The target was small ribosomal subunit protein uS5c.

Target sequence: MVNNLKNLNKKNNTTRNRKNKKVQEKTIRWEQRVVQISRVVKVVKGGKKLSFRATVIIGNKNSHVGVGVGKADEVSTAIQKAVNHARKNLIQIPLTKTKTIPHNIIGIDGASKVLIRTAGPGTGVIAGSSIRIVLELVGVQNILAKQLGGNNLLNNARATIAALKGLKTIHQVAQEREISLEKLFNSKK

Starting minibinder sequence: DEESQEDLVIIIKAYIKGDKEGAREKIKQIKKSPNYKKFLKQLKKVFKDMGGDEELEKLLKSQ

Modelled complex:
């Protein structure tokens, strides 16, 4: 064993018991949910080889979420690869102070189509299957989502991510309106 | 060790569907196996990677 294993003990620099605070707003917790695990049969020269594919959604409930897919000969390795893939594909979205989205939007991935709508405080997350998991892990508390297309869990999660990527902040919307008005007035002059 | 991987898939699928009784039944079946200790290490690793450590403890301690 070499010194590289000692470097993995760097967590000791933050050796703290549970914080005694009621709310841990400063602490970002990453959560992971396996959405699907599937067997995959690969035909090789010597016969059939069994492998596994995992679909995972990760998020911090603080505007970050990602979807990942992993494939391996063992289930645990497939899940770990999916988590790593999701970490590389994280997005950050503009949540309002009421923990909803700034505007309605549709996301598409393959045959999957997902409509997400803003919702007021107290609504909760009204969504199905993998769409709900994405919205919960990103930290949305008030939202309505409708599956409009196919039932594929991965594609629905990706369609939700695509919708979330297209969200604009209130400042971005206002800026776009001002630019449009400026173009209209300037064309007369 | 394809048999243990198949057993993991069964438990994970039951867990994802919310079928706690199905997951418990499969774990109980595997507890009789001489390979249970090794299987349990793999199961704990999988649930840790899934974010379900607490749910696994409930499944293992139920009844």

All structures and binding effects described here were predicted by computation, and none was measured experimentally.

## Mutant 1: E6Q and I16M

E6Q with I16M made predicted binding weaker. In the starting binder, E6 formed a salt bridge with target R39, while I16, further along helix 1, rested against target V34 and V35. The mutant could not be placed reliably on the target, so its contacts offered no explanation. The starting design remained the parent.

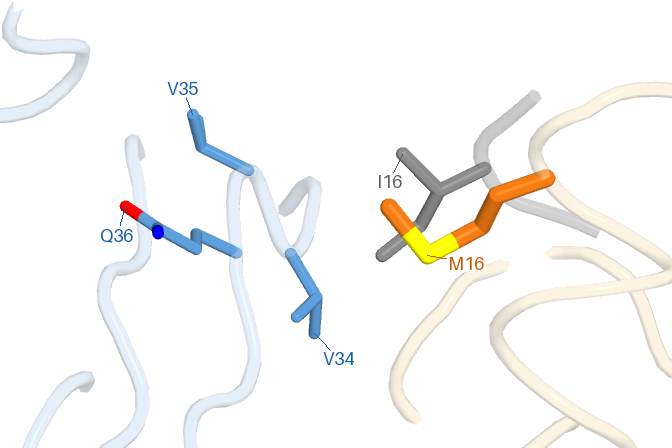
Binder edit I16M, with the old side chain in gray, the new one in orange, and target V34, V35 and Q36 in blue. Each close-up shows one of several predicted models, with close polar atoms joined by dashes; some don't hold up in repeat predictions, and the text doesn't count them.

## Mutant 2: Q5T and E6N

Modeled together, Q5T and E6N appeared to impair binding severely. Binder Q5 had lain against target F52 and E74 and hydrogen-bonded to the V75 backbone. Shorter side chains might have failed to reach these partners or target R39, but no dependable complex emerged to confirm this. Both edits were discarded.

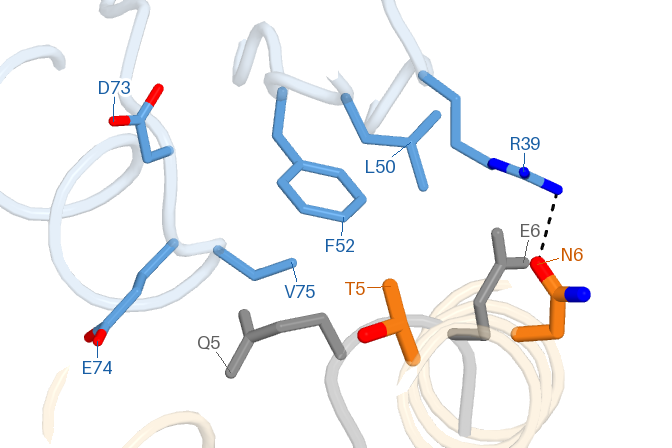
Binder edits Q5T and E6N, shown with target R39, F52, E74 and V75.

## Mutant 3: V9M and I12V

Predicted engagement of the target by the V9M/I12V mutant intensified. Binder V9 had touched I37 and F52 on the target's strands, and the longer, flexible methionine kept both while also reaching S38 and R39. Binder position 12 still met target I37 despite losing a carbon. The methionine's wider coverage was a plausible cause, although neither edit was tested alone. This mutant became the parent.

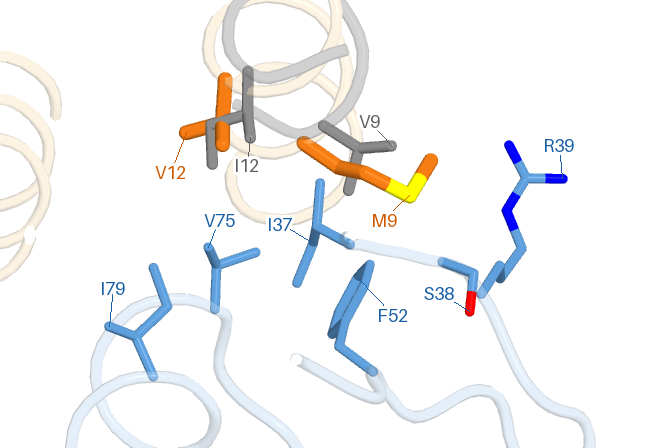
Binder edits V9M and I12V beside target I37, S38, R39 and F52.

## Mutant 4: E2G and K13H

E2G with K13H made computed binding weaker. Binder position 2 lost its glancing contact with target L50, and position 13 exchanged packing against target I37 for a hydrogen bond to its backbone. Binder L8 and M9 also lost contact with target V75 and S38, respectively. This suggested a looser fit of helix 1, perhaps because both new residues favor helices less. The parent was retained.

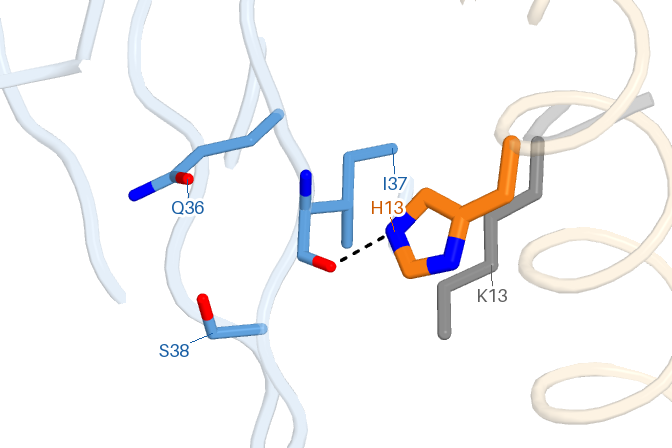
Binder edit K13H near target Q36, I37 and S38.

## Mutant 5: E2S and E6F

When modeled, E2S and E6F appeared to leave binding essentially unaffected. Binder S2 grazed target L50 as the glutamate had, while F6 lay against target R39 without the former salt bridge. An aromatic ring can pack well against arginine, which may have compensated for the lost charge pair. Neither edit was carried forward.

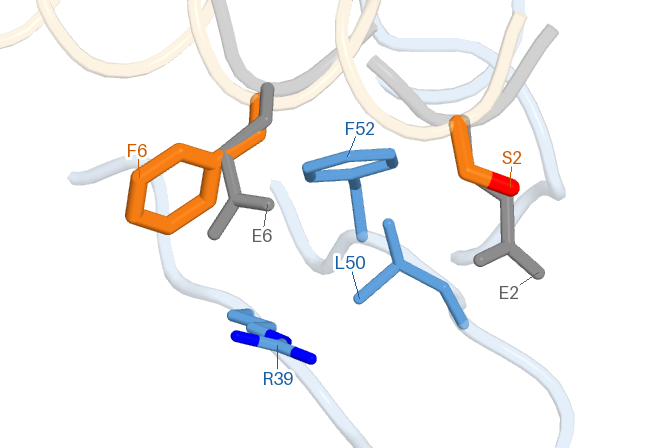
Binder edits E6F and E2S with target R39, L50 and F52.

## Mutant 6: V46T and D49V

Modeled engagement by the V46T/D49V mutant intensified greatly. In binder helix 3, position 46 kept its contact with target S76 but gave up V75. Position 49 retained its backbone hydrogen bond to target Q32 and now also packed against I79 and Q80 on the target helix. Valine probably suited the nonpolar I79 better than a carboxylate, which is costly to bury, although the share of each edit was unresolved. Both passed into the new parent.

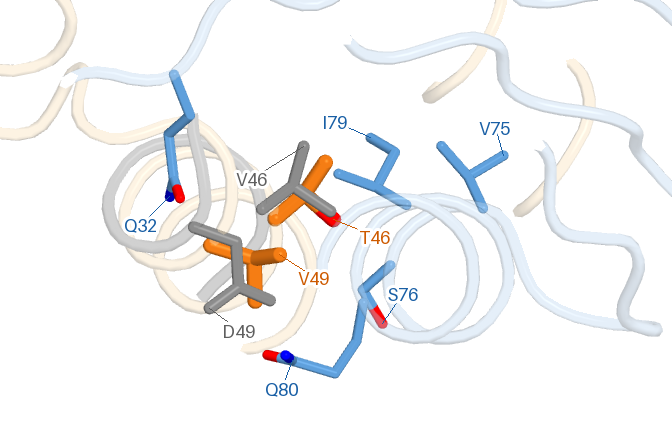
Binder edits D49V and V46T with target Q32, V75, S76, I79 and Q80.

## Mutant 7: K13Q and G51L

K13Q with G51L made predicted binding weaker. Like histidine before it, binder Q13 hydrogen-bonded to the backbone of target I37 in place of the lysine's packing, and binder I16 lost contact with target V35. In the binder loop, L51 only brushed target Q32, as glycine had. Leucine may have strained that loop while adding little to the interface. The edits were dropped.

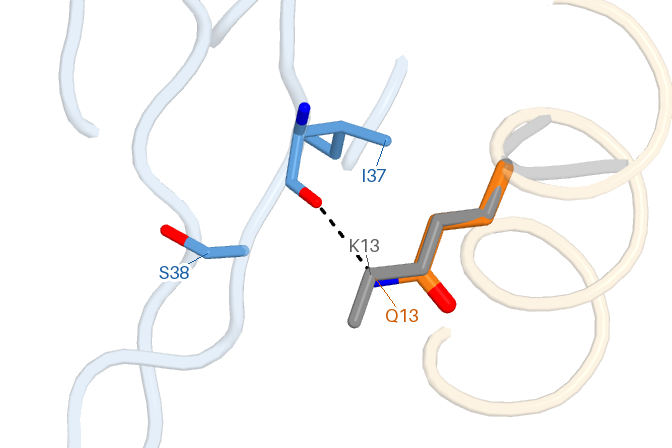
Binder edit K13Q near target I37 and S38, with the old binder superimposed on the new pose.

## Mutant 8: Q5M and V49I

The edits modeled here were Q5M and V49I, and they appeared to impair binding. Binder M5 still touched target F52 and E74 but, lacking an amide, lost the hydrogen bond to the V75 backbone. Binder I49 kept the valine's contacts and added target S76. Either the missing hydrogen bond or the extra bulk could have been responsible, and the parent was kept.

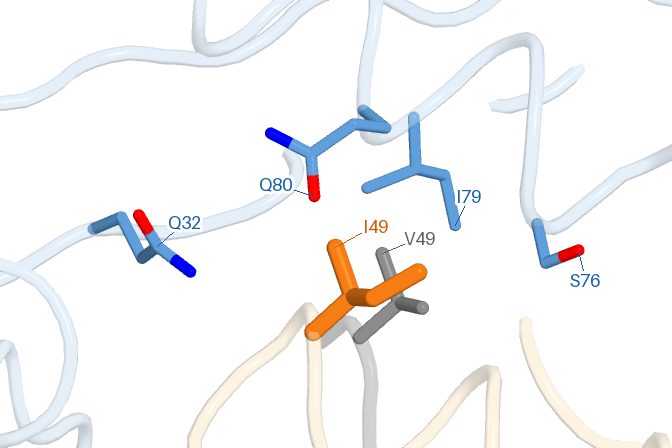
Binder edit V49I with target Q32, S76, I79 and Q80.

## Mutant 9: L8N and V12L

Computed engagement by the L8N/V12L mutant waned. Binder positions 8 and 12 still met target V75 and I37, respectively. Elsewhere, binder I16 lost target V35 and binder T46 lost target S76, although binder K45 gained a salt bridge with target E74. Polar asparagine was probably a poor partner for valine, and the larger leucine may have shifted the fit. Neither edit was retained.

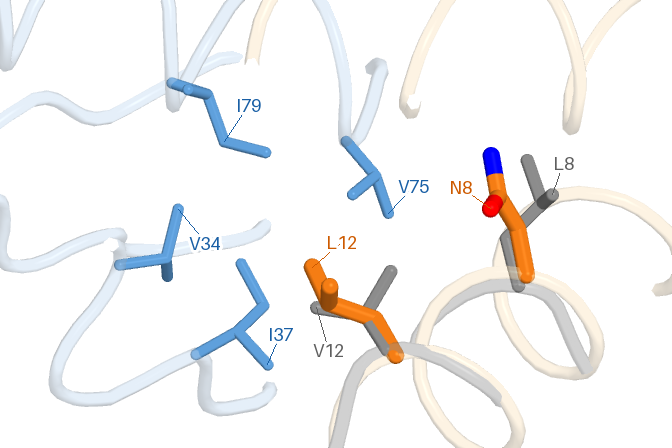
Binder edits V12L and L8N near target V34, I37, V75 and I79, with the old binder overlaid on the new pose.

## Mutant 10: L8F and V49I

L8F with V49I made predicted binding much weaker. Binder F8 stayed against target V75, but I49 kept only target Q80, losing I79 and the backbone hydrogen bond to Q32. Because isoleucine had preserved those contacts in mutant 8, the bulky ring, alone or together with I49, may have kept helix 3 from seating closely. The parent was unchanged.

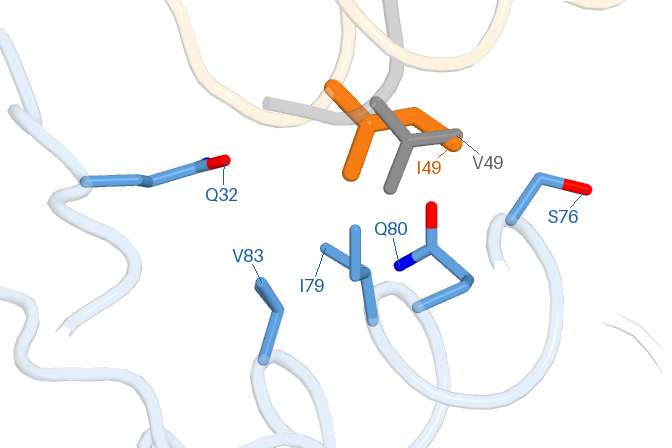
Binder edit V49I alongside target Q32, S76, I79, Q80 and V83.

## Mutant 11: E6M and G52R

In the model, E6M and G52R appeared to enhance binding. Binder M6 gave up the salt bridge but spread across target R39, L50 and F52, a patch suited to a flexible nonpolar chain. In binder helix 4, R52 hydrogen-bonded to the backbone of target Q32, where glycine had made no lasting contact. These gains evidently outweighed the arginine's proximity to the like-charged target R33 and the loss of contact between binder I16 and target V35. This mutant became the parent.

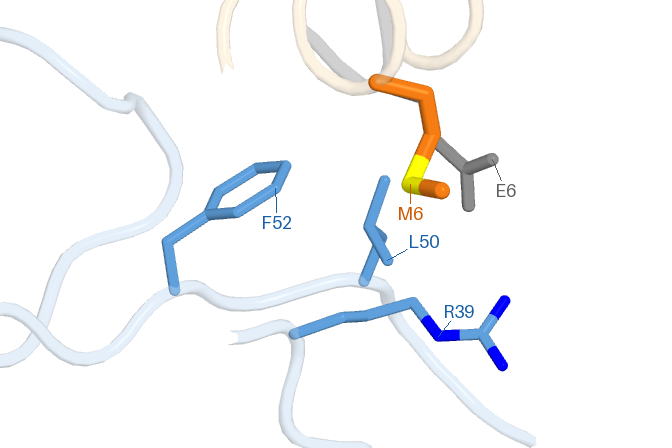
Binder edit E6M with target R39, L50 and F52.

## Mutant 12: M9Q and R52D

Predicted engagement by the M9Q/R52D mutant persisted almost unchanged. Binder Q9 kept the methionine's packing partners except target S38, and hydrogen-bonded to target R39 and the I37 backbone. Binder position 52 lost its bond to target Q32, while binder V49 gained one through its backbone. Binder M6 and K13 no longer packed against target F52 and I37, respectively. The new polar contacts may have balanced these losses, and the edits were not adopted.

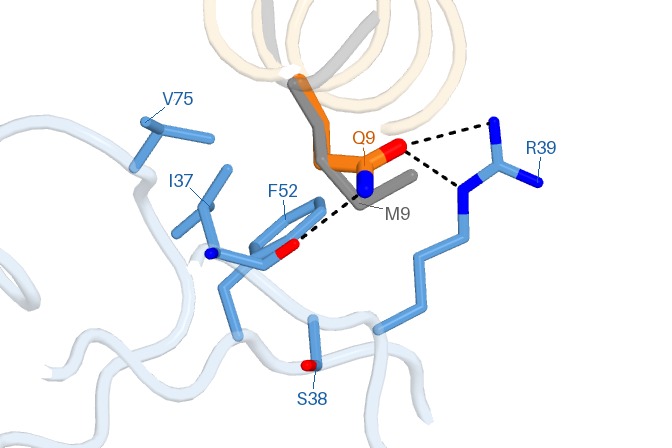
Binder edit M9Q beside target I37, S38, R39 and F52.

## Mutant 13: K13R and R52A

K13R with R52A made no appreciable difference to computed binding. Binder R13 traded packing against target I37 for a hydrogen bond to its backbone, and binder A52 had no stable target contact. Histidine and glutamine had made the same trade at position 13, so that trade alone was unlikely to explain their outcomes. A long, positive side chain may have mattered more. The parent was retained.

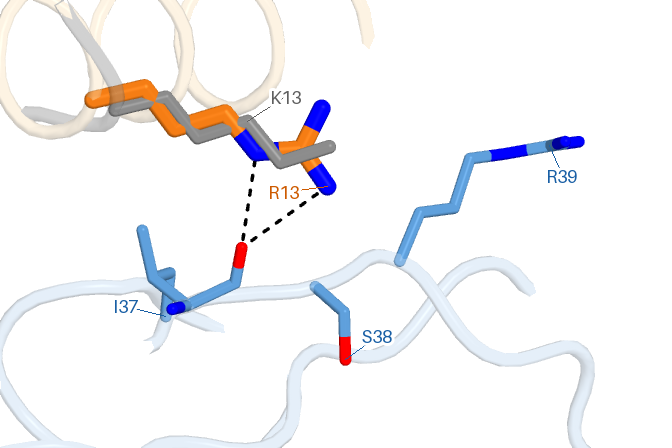
Binder edit K13R near target I37, S38 and R39.

## Mutant 14: L8V and R52K

Modeled as a pair, L8V and R52K appeared to leave binding about the same. Binder V8, smaller but still aliphatic, maintained contact with target V75, while binder K52 did not reproduce the arginine's hydrogen bond. Compensation may have come from a salt bridge between binder K45 and target E74 and a backbone hydrogen bond between binder V49 and target Q32. Neither edit was kept.

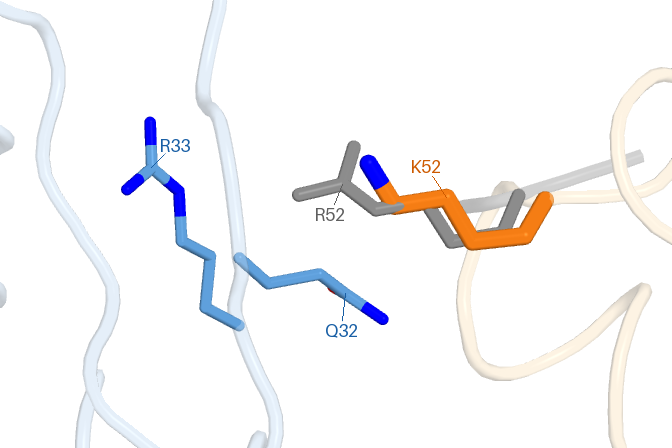
Binder edit R52K with target Q32 and R33.

## Mutant 15: E25R and S33R

Modeled engagement by the E25R/S33R mutant held roughly steady. Binder position 25, in helix 2, and position 33, in a loop, made no persistent target contact before or after editing, consistent with the neutral result. The parent stayed in place.

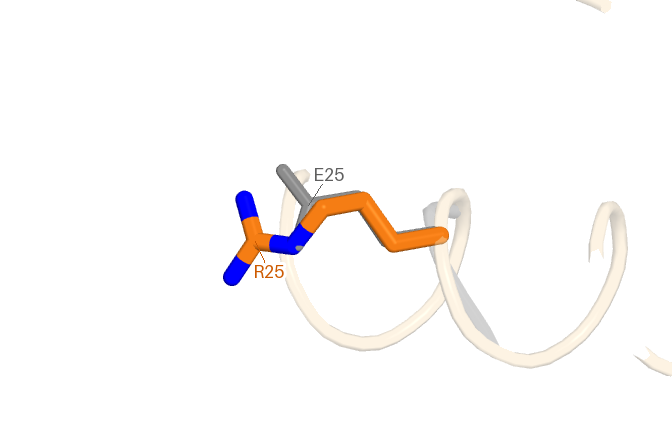
Binder edit E25R, with no target residue near enough to be drawn.

## Final design and target preferences

The best design was mutant 11, which carried E6M, V9M, I12V, V46T, D49V and G52R. It was predicted to bind far better than the starting design, and its interface was modeled with confidence.

Final sequence: DEESQMDLMIIVKAYIKGDKEGAREKIKQIKKSPNYKKFLKQLKKTFKVMGRDEELEKLLKSQ

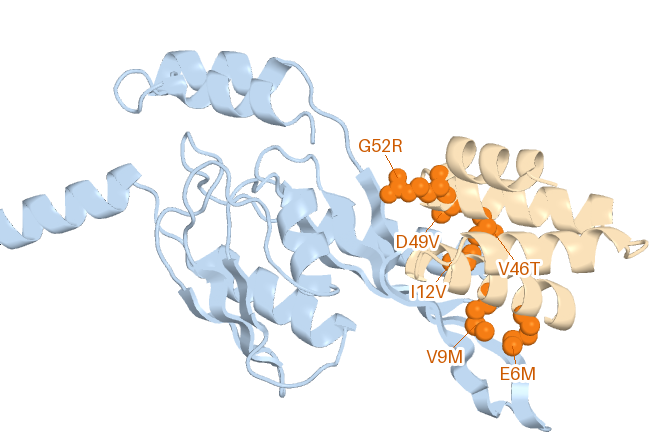
The final complex, with the target in pale blue, the binder in pale orange, and side chains that differ from the start as orange spheres.

The predictions favored a largely nonpolar binder face formed by helices 1 and 3, although paired edits left each positional preference an inference. In helix 1, they favored long, flexible side chains at positions 6 and 9, covering target I37, R39, L50 and F52. Methionine served at both, glutamine was tolerated at 9, and the salt bridge to target R39 was dispensable. They also favored binder Q5 for its hydrogen bond to the target V75 backbone, leucine or valine at 8, valine at 12, and lysine or arginine at 13, with I16 retained against target V34.

In helix 3, the largest predicted gain came from binder T46 and V49 together, set against target S76, I79 and Q80. Binder R52 reached the target Q32 backbone but appeared replaceable.

Changes to avoid, judging by the mutants predicted to bind more weakly, were amides at binder position 6, loss of the glutamine at 5, polar or aromatic residues at 8, histidine or glutamine at 13, and side chains larger than valine at 12 or 49.